# Fitting a helical minibinder to a Panacea domain

The site posed a mixed chemical problem: a binder had to cover a stretch of tryptophan, phenylalanine and tyrosine rings while accommodating the acidic and polar groups beside them. The target was a bacterial antitoxin SocA-like Panacea domain-containing protein, and the binder was a 63-residue miniprotein with two helices. All structures and outcomes here came from computational prediction, and none was measured.

Target sequence: MVNVHDVAVYILEKMGPLMAMKLQKLVYYSQAWSLVWDEEPLFSEKIEAWANGPVVPALYNSHRGQFKVSELSEGNSSNLTPTQRETIDEVINFYGDRSSLWLSDLTHKEDPWIDARQGLMLGERGNKEITHAAMAEYYSSL

Starting binder: HIPEAELELIRLYFRVMTPARAVLKLVRRQSGSGSSLYRELKALFRELRATAGRIIEEIRRNQ

Modelled complex:
């Protein structure tokens, strides 16, 4: 199984440098649509419901302190299969022109993030996991 | 802030694209990713995606 850094490196190769929070959202949506279209996860690293939307902490640790990310110290896009690249390409094509703020706002209107934030106030720090089951259920019902 | 009309278009977009990708996968499995049929279908769905994107942008501009 590829890891989240392989996916993130592929996105950076296709789009060039990105705002760190936009990279996180594109990685999140890549996982969501892999679960729906390909019926399997791209990566096993956990996704958490942070105040500004879904975040993969394992990836966050690789770009911590960076506002804009041009490269990562780990990850290899050649680990991705053609099917996995096609899925990520569709995510980039649909979401890639949107700002990190727009993407954050979108995730705040979707059940996987909302349900993982249950009991938290807007802006309150939280780190509950957004599960594969929650993502698959919501995005398949669109 | 994302208007409800835009959310509805996002939902419809993925409702169209999900079966379209299922068709591409079937053709890839049957004919291979190098086949002219697979390449032609990918090109058609690229145009569909581009048209859908223009429609979404038009609706956003008119709100």
């Amino acid at each position: 199984m590829v890891n989240v850094h392989d996916v993130a490196v592929y996105i950076l190769e296709k789009m060039g440098p990105l705002m760190a929070m936009k990279l996180q959202k594109l990685v999140y949506y890549s996982q969501a649509w892999s679960l729906v279209w390909d019926e399997e996860p791209l990566f096993s690293e956990k996704i958490e419901a942070w105040a500004n939307g879904p975040v993969v902490p394992a990836l966050y640790n690789s770009h911590r302190g960076q506002f804009k990310v041009s490269e990562l110290s780990e990850g290899n896009s050649s680990n991705l299969t053609p099917t996995q690249r096609e899925t990520i390409d569709e995510v980039i094509n649909f979401y890639g022109d949107r700002s990190s703020l727009w993407l954050s706002d979108l995730t705040h209107k979707e059940d996987p993030w909302i349900d993982a934030r249950q009991g938290l106030m807007l802006g309150e720090r939280g780190n509950k996991e957004i599960t594969h089951a929650a993502m698959a259920e919501y995005y398949s019902s669109l | 802030h994302i208007p409800e009309a835009e959310l509805e278009l996002i939902r419809l977009y993925f409702r169209v694209m999900t079966p379209a990708r299922a068709v591409l996968k079937l053709v890839r499995r049957q004919s291979g990713s190098g086949s002219s049929l697979y390449r032609e279908l990918k090109a058609l769905f690229r145009e569909l995606r581009a048209t859908a994107g223009r429609i979404i942008e038009e609706i956003r501009r008119n709100q």

Each round made one or more replacements in the parent, the best binder design up to that point.

## The binder's N-terminal end

Round 1 tried I10V in the first helix, where Ile10 lay against the target's Phe94 and Trp102. The design ranked about level with the parent, which was kept. Val10 reached both rings, suggesting that a smaller branched hydrocarbon sufficed, although binder Glu6 lost its salt bridge to target Arg98.

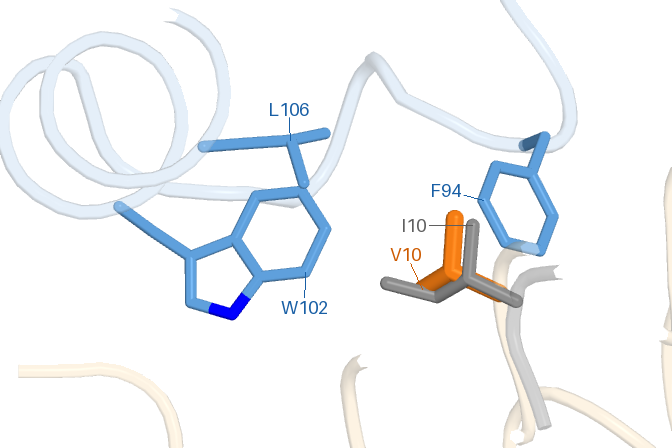
I10V beside target Phe94, Trp102 and Leu106, with the old side chain in gray, the new one in orange and target residues in blue. Each close-up shows one of several predicted models, with close polar atoms joined by dashes; the text counts only contacts that most of the models share.

Round 2 combined H1M and K42E. His1 had made a backbone hydrogen bond to target Asp105, and Lys42 had grazed target Glu86. Predicted binding hardly changed, and neither replacement was retained. Met1 only brushed the target's Asp105 and Lys109, Glu42 found no lasting partner, and the binder's Glu6 salt bridge again disappeared. These polar contacts probably contributed little.

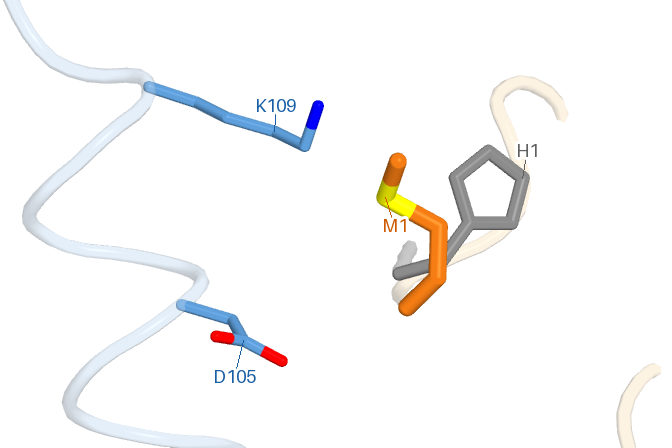
H1M with target Asp105 and Lys109.

## The target's aromatic cluster

Round 3 made F14Y. Binder Phe14 had nestled among the target's Trp33, Trp37, Phe94 and Tyr95. The calculation strongly disfavored the replacement. Tyr14 kept those neighbors and hydrogen-bonded to Tyr95, while binder Lys25 lost its salt bridge to target Asp38. The new bond may not have repaid the cost of stripping water from a hydroxyl and fitting it among the rings.

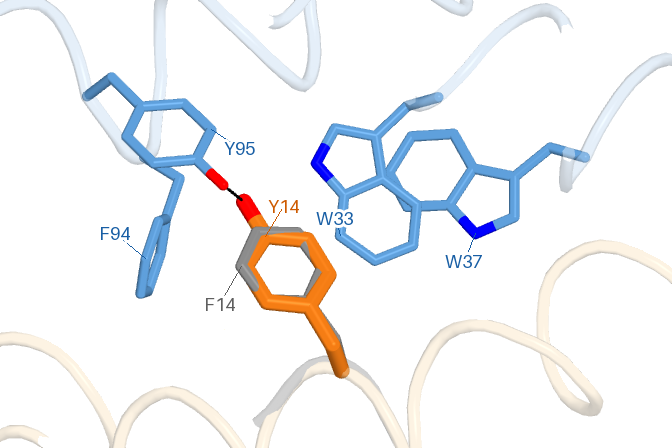
F14Y among target Trp33, Trp37, Phe94 and Tyr95.

Round 4 paired E6A with F14I, changing the binder's partner for target Arg98 and its ring in the cluster. The result ranked about the same, so the parent stayed. Ala6 made no stable contact. Ile14 met the target's Trp33, Val36 and Trp37, with a backbone hydrogen bond to Trp37, but left Phe94 and Tyr95. Binder Arg11 gained contacts with target Tyr138 and Ser141, while binder Ile10, Arg15 and Thr18 each gave up an interaction. Gains and losses may have balanced in a rearranged interface.

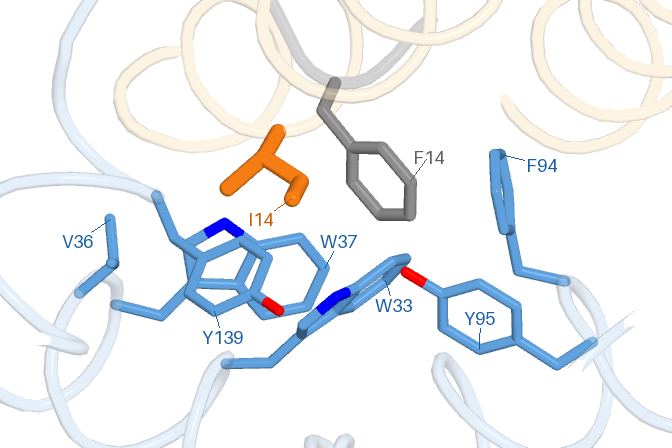
F14I with target Trp33, Val36, Trp37, Phe94, Tyr95 and Tyr139.

In round 5, F14L alone replaced the same ring. This was a far poorer predicted binder, and no reliable bound arrangement emerged to explain why. Leucine and isoleucine differ only in branching, so shape may have mattered beyond hydrophobicity, though the isoleucine design had also carried E6A.

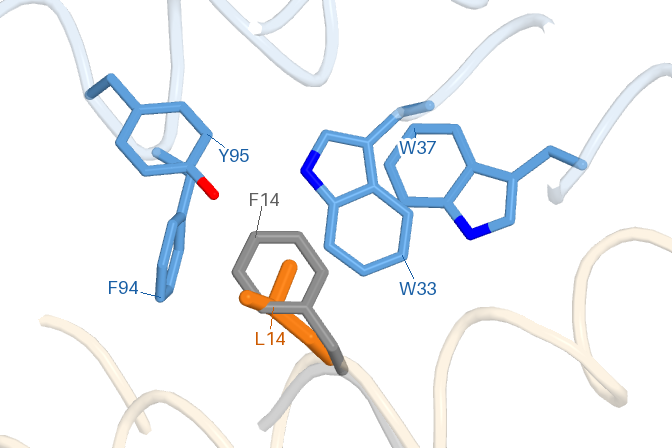
F14L with target Trp33, Trp37, Phe94 and Tyr95.

Round 6 joined F14M in the cluster to M17R, where Met17 had lightly touched target Glu90. The pair ranked far lower. The binder again could not be placed with confidence, and neither replacement could be singled out. The starting design remained the parent.

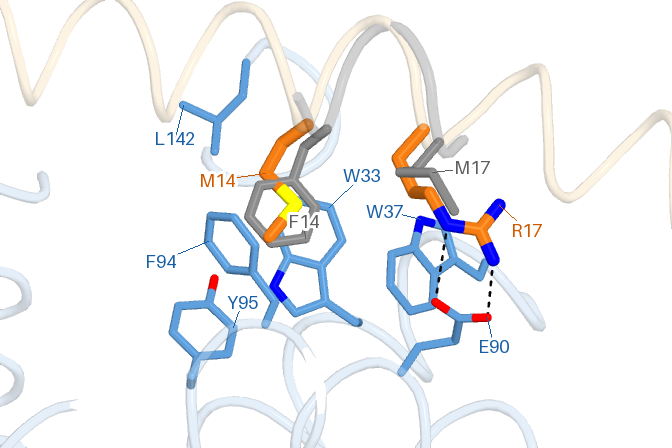
F14M and M17R with target Trp33, Trp37, Glu90, Phe94, Tyr95 and Leu142.

## Around the target's Trp37 and Glu90

Round 7 introduced R21F and A22I in the first helix. Arg21 had rested on the target's Trp37 and Glu90 and hydrogen-bonded to its Thr87, while Ala22 had no regular partner. The pair was predicted to boost binding, and this design became the parent. Phe21 covered the target's Trp37, Glu86, Thr87 and Glu90, and Ile22 also reached Trp37. Binder Lys25 traded its hydrogen bond to the Trp37 backbone for a salt bridge to target Glu86 and hydrogen bonds to Thr87 and the Thr83 backbone. Fuller burial of the tryptophan and the repositioned lysine plausibly helped, but the credit could not be divided between the replacements.

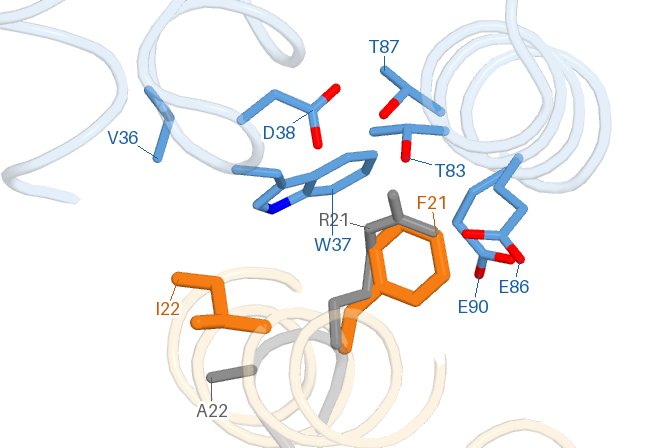
R21F and A22I with target Val36, Trp37, Asp38, Thr83, Glu86, Thr87 and Glu90.

Round 8 tested I10T and I22A, at binder positions that had touched the target's Phe94 and Trp102, and its Trp37, respectively. Together they were expected to reduce affinity sharply. Thr10 kept only Phe94 and Ala22 fell out of contact, although binder Glu6 now met Trp102. Reduced nonpolar cover on both tryptophans was a likely cause, with each site's share unknown.

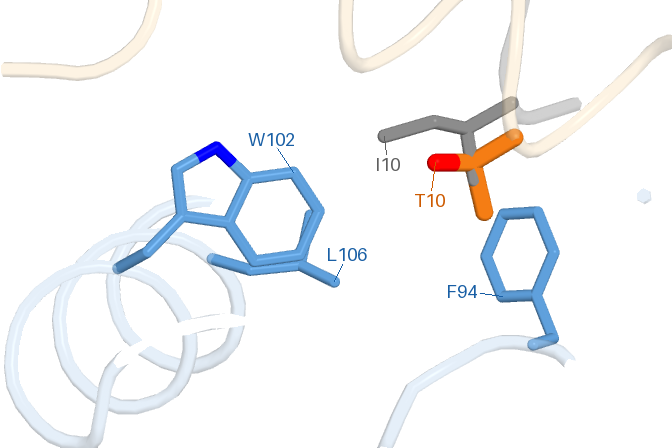
I10T with target Phe94, Trp102 and Leu106.

Round 9 made L37E and R49Q in the second helix. Binder Leu37 had no persistent target contact, whereas Arg49 had formed a salt bridge with target Glu90 and leaned on Asn93. The design ranked lower. Glu37 stayed unengaged, and Gln49 offered only a hydrogen bond to Glu90. Binder Ile2 and Phe21 also lost touch with target Lys109 and Thr87, respectively. Loss of the charge pair may have been responsible, though an effect of Glu37 on the binder's fold was possible.

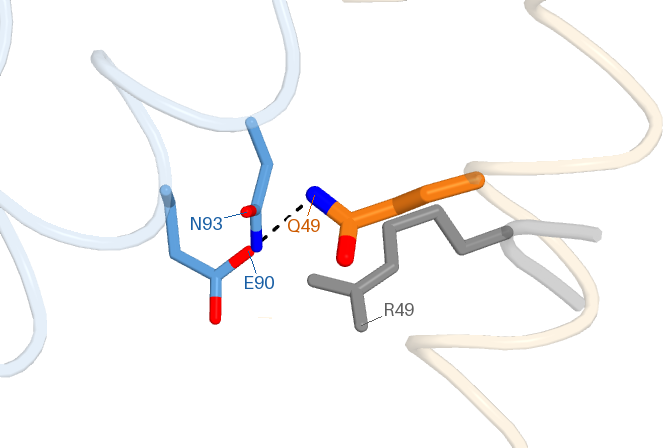
R49Q with target Glu90 and Asn93.

Round 10 tried F45Y, where the binder's Phe45 had lain against target Glu90. The calculation favored it, and it was carried forward. Tyr45 preserved the packing and added a hydrogen bond to Glu90, while binder Tyr38 lost its bond to target Glu86. Unlike the hydroxyl at binder position 14, this one had a carboxylate for a neighbor, which probably suited it better.

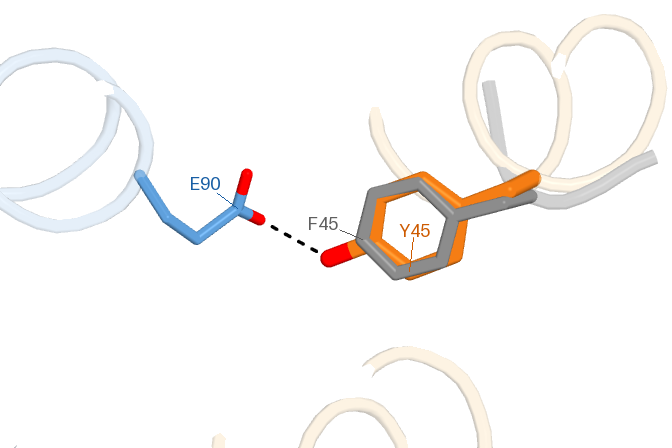
F45Y with target Glu90.

## The binder's central face and periphery

Round 11 combined R11P and F14L. Arg11 had touched target Leu142, and Phe14 had occupied the aromatic cluster. The pair was predicted to diminish binding greatly. Pro11 still met Leu142, but Leu14 reached only the target's Trp33 and Phe94. Incomplete filling would fit the earlier leucine result, and proline, which lacks a backbone NH, may also have strained the helix.

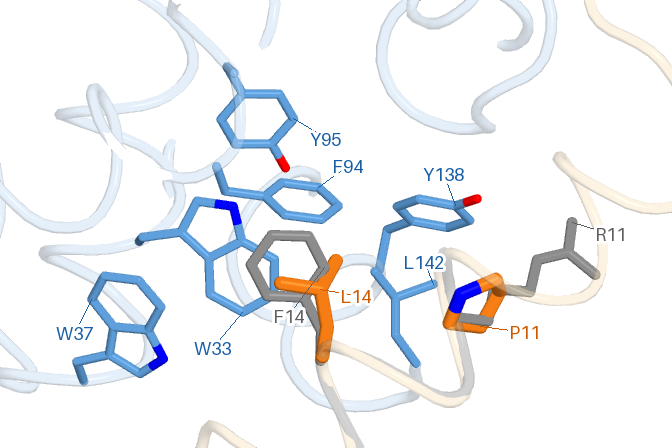
R11P and F14L with target Trp33, Trp37, Phe94, Tyr95, Tyr138 and Leu142.

Round 12 made Q63N at the binder's C-terminus, where Gln63 had no lasting hold on the target. The ranking was essentially unchanged, and the parent stayed. Asn63 was equally unengaged, which likely explained the indifference.

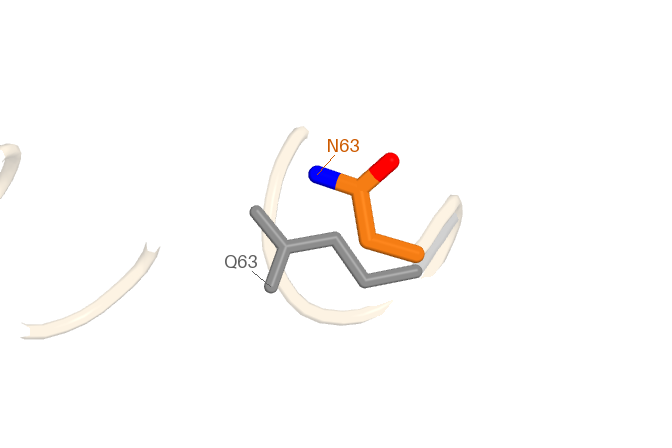
Q63N, with no target residue near enough to draw.

Round 13 brought S31A and L44Q, one in each helix, at positions without stable target contacts. The calculation showed no real preference, and neither was kept. Both new side chains remained outside the interface, where the binder apparently tolerated them.

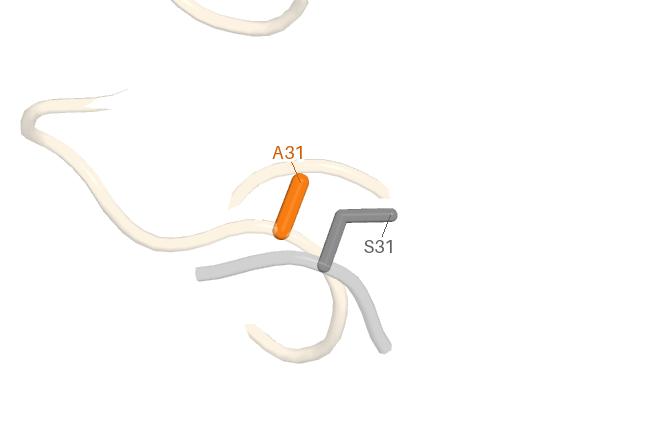
S31A, with no target residue within drawing range.

Round 14 applied R49P to the binder arginine that had engaged target Glu90 and Asn93. It gave a poorer predicted binder. Pro49 held neither contact, and binder Arg60 no longer sat near the like-charged target Arg98. As in round 9, the missing salt bridge was a plausible cause, here perhaps compounded by a distorted helix.

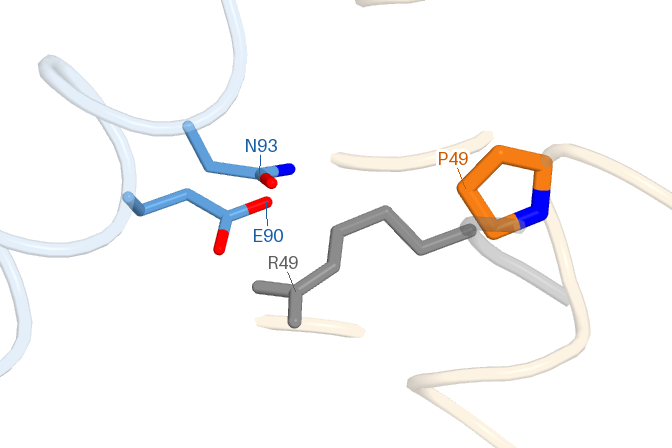
R49P with target Glu90 and Asn93.

Round 15 paired I2V with E6I. Ile2 had lain across the target's Trp102, Asp105 and Leu106, and in this parent Glu6 only skimmed Trp102. Expected affinity stayed about the same, and the pair was not adopted. Val2 kept the packing and added backbone hydrogen bonds to target Asp105 and Lys109, Ile6 remained marginal, and binder Ile10 reached target Leu106. The extra contacts brought no evident advantage.

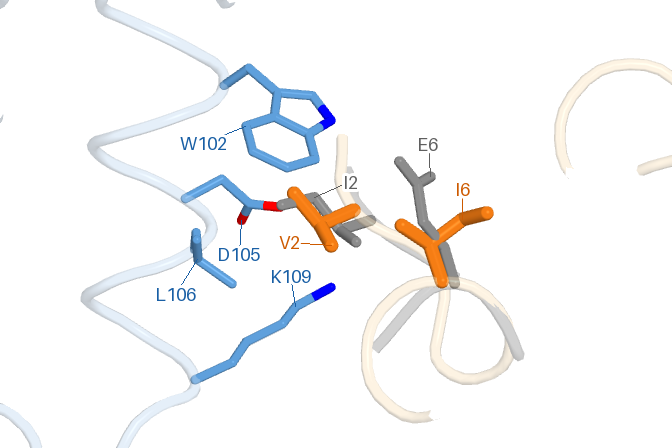
I2V and E6I with target Trp102, Asp105, Leu106 and Lys109.

Round 16 took S31A alone, at a serine with no regular target partner. It ranked alongside the parent, which was retained. Ala31 found no partner either, consistent with round 13.

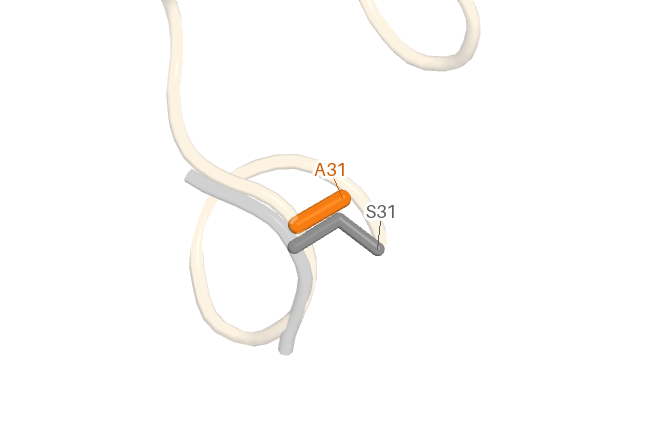
S31A, with no target residue close enough to show.

## The aromatic cluster and the target's Arg98 loop

Round 17 combined F14M and R60W. Phe14 had sat among the target's rings, and binder Arg60 had been near the positive charge of target Arg98. The calculation disfavored the pair. Met14 touched the same rings as phenylalanine had, while Trp60 made no consistent contact. A flexible chain may have filled the cluster less snugly, but the tryptophan could also have contributed.

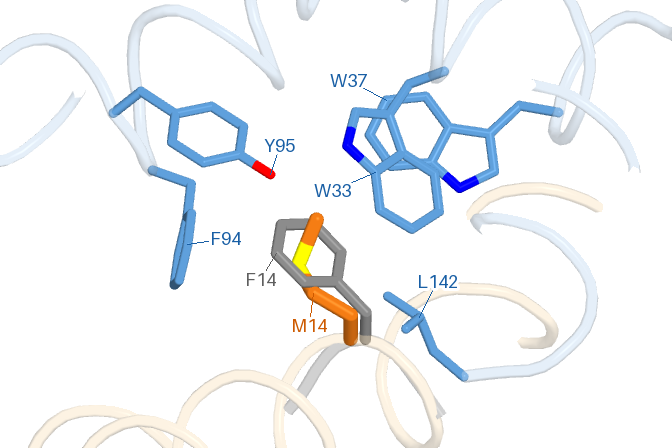
F14M with target Trp33, Trp37, Phe94, Tyr95 and Leu142.

Round 18 made L9A and Q63N, where neither Leu9 nor Gln63 had steadily touched the target. The design ranked higher and became the parent. Both new residues stayed out of contact, but binder Ile56 now packed against target Phe94, and binder Arg60 against target Arg98. Since Q63N alone had been neutral, L9A was the likelier cause. A smaller side chain may have let the second helix settle differently, though the contacts did not establish this.

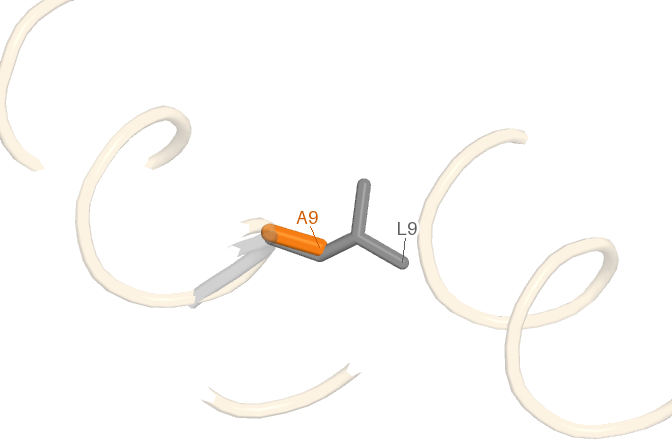
L9A, with no target residue near enough to appear.

## The interface as a whole

The best design was that of round 18, carrying L9A, R21F, A22I, F45Y and Q63N. It ranked far higher than the start, and its interface was predicted with confidence.

Final binder: HIPEAELEAIRLYFRVMTPAFIVLKLVRRQSGSGSSLYRELKALYRELRATAGRIIEEIRRNN

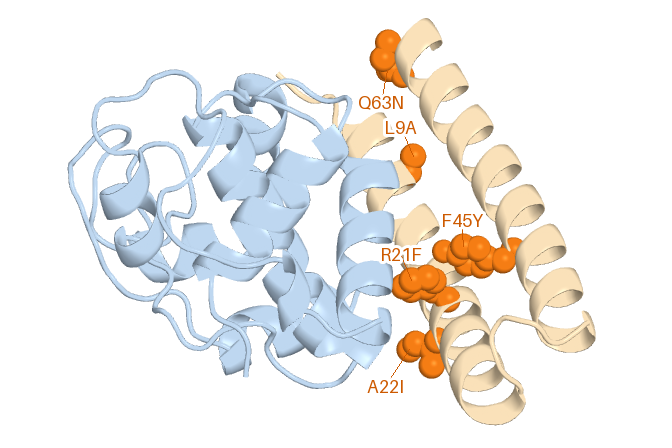
The final complex, with the target in pale blue, the binder in pale orange and side chains that differ from the start as orange spheres.

The predictions favored a nonpolar stripe along the binder's first helix. Phe14 occupied the target's Trp33, Trp37, Phe94 and Tyr95 cluster, and Phe21 and Ile22 together extended the cover over Trp37. Isoleucine or valine served at binder positions 2 and 10, near target Trp102. Along the acidic edge, the favored designs offered positive charges and hydrogen-bond donors: binder Tyr45 and Arg49 for target Glu90, and binder Lys25 and Arg28, which were never varied, for target Glu86. A small residue at binder position 9 appeared to help indirectly.

The calculations argued against tyrosine or leucine at binder position 14 and, less cleanly, methionine, while isoleucine was tolerated in its one pairing. They also disfavored designs that reduced nonpolar bulk at binder positions 10 and 22 together, gave up Arg49, or put proline into either helix.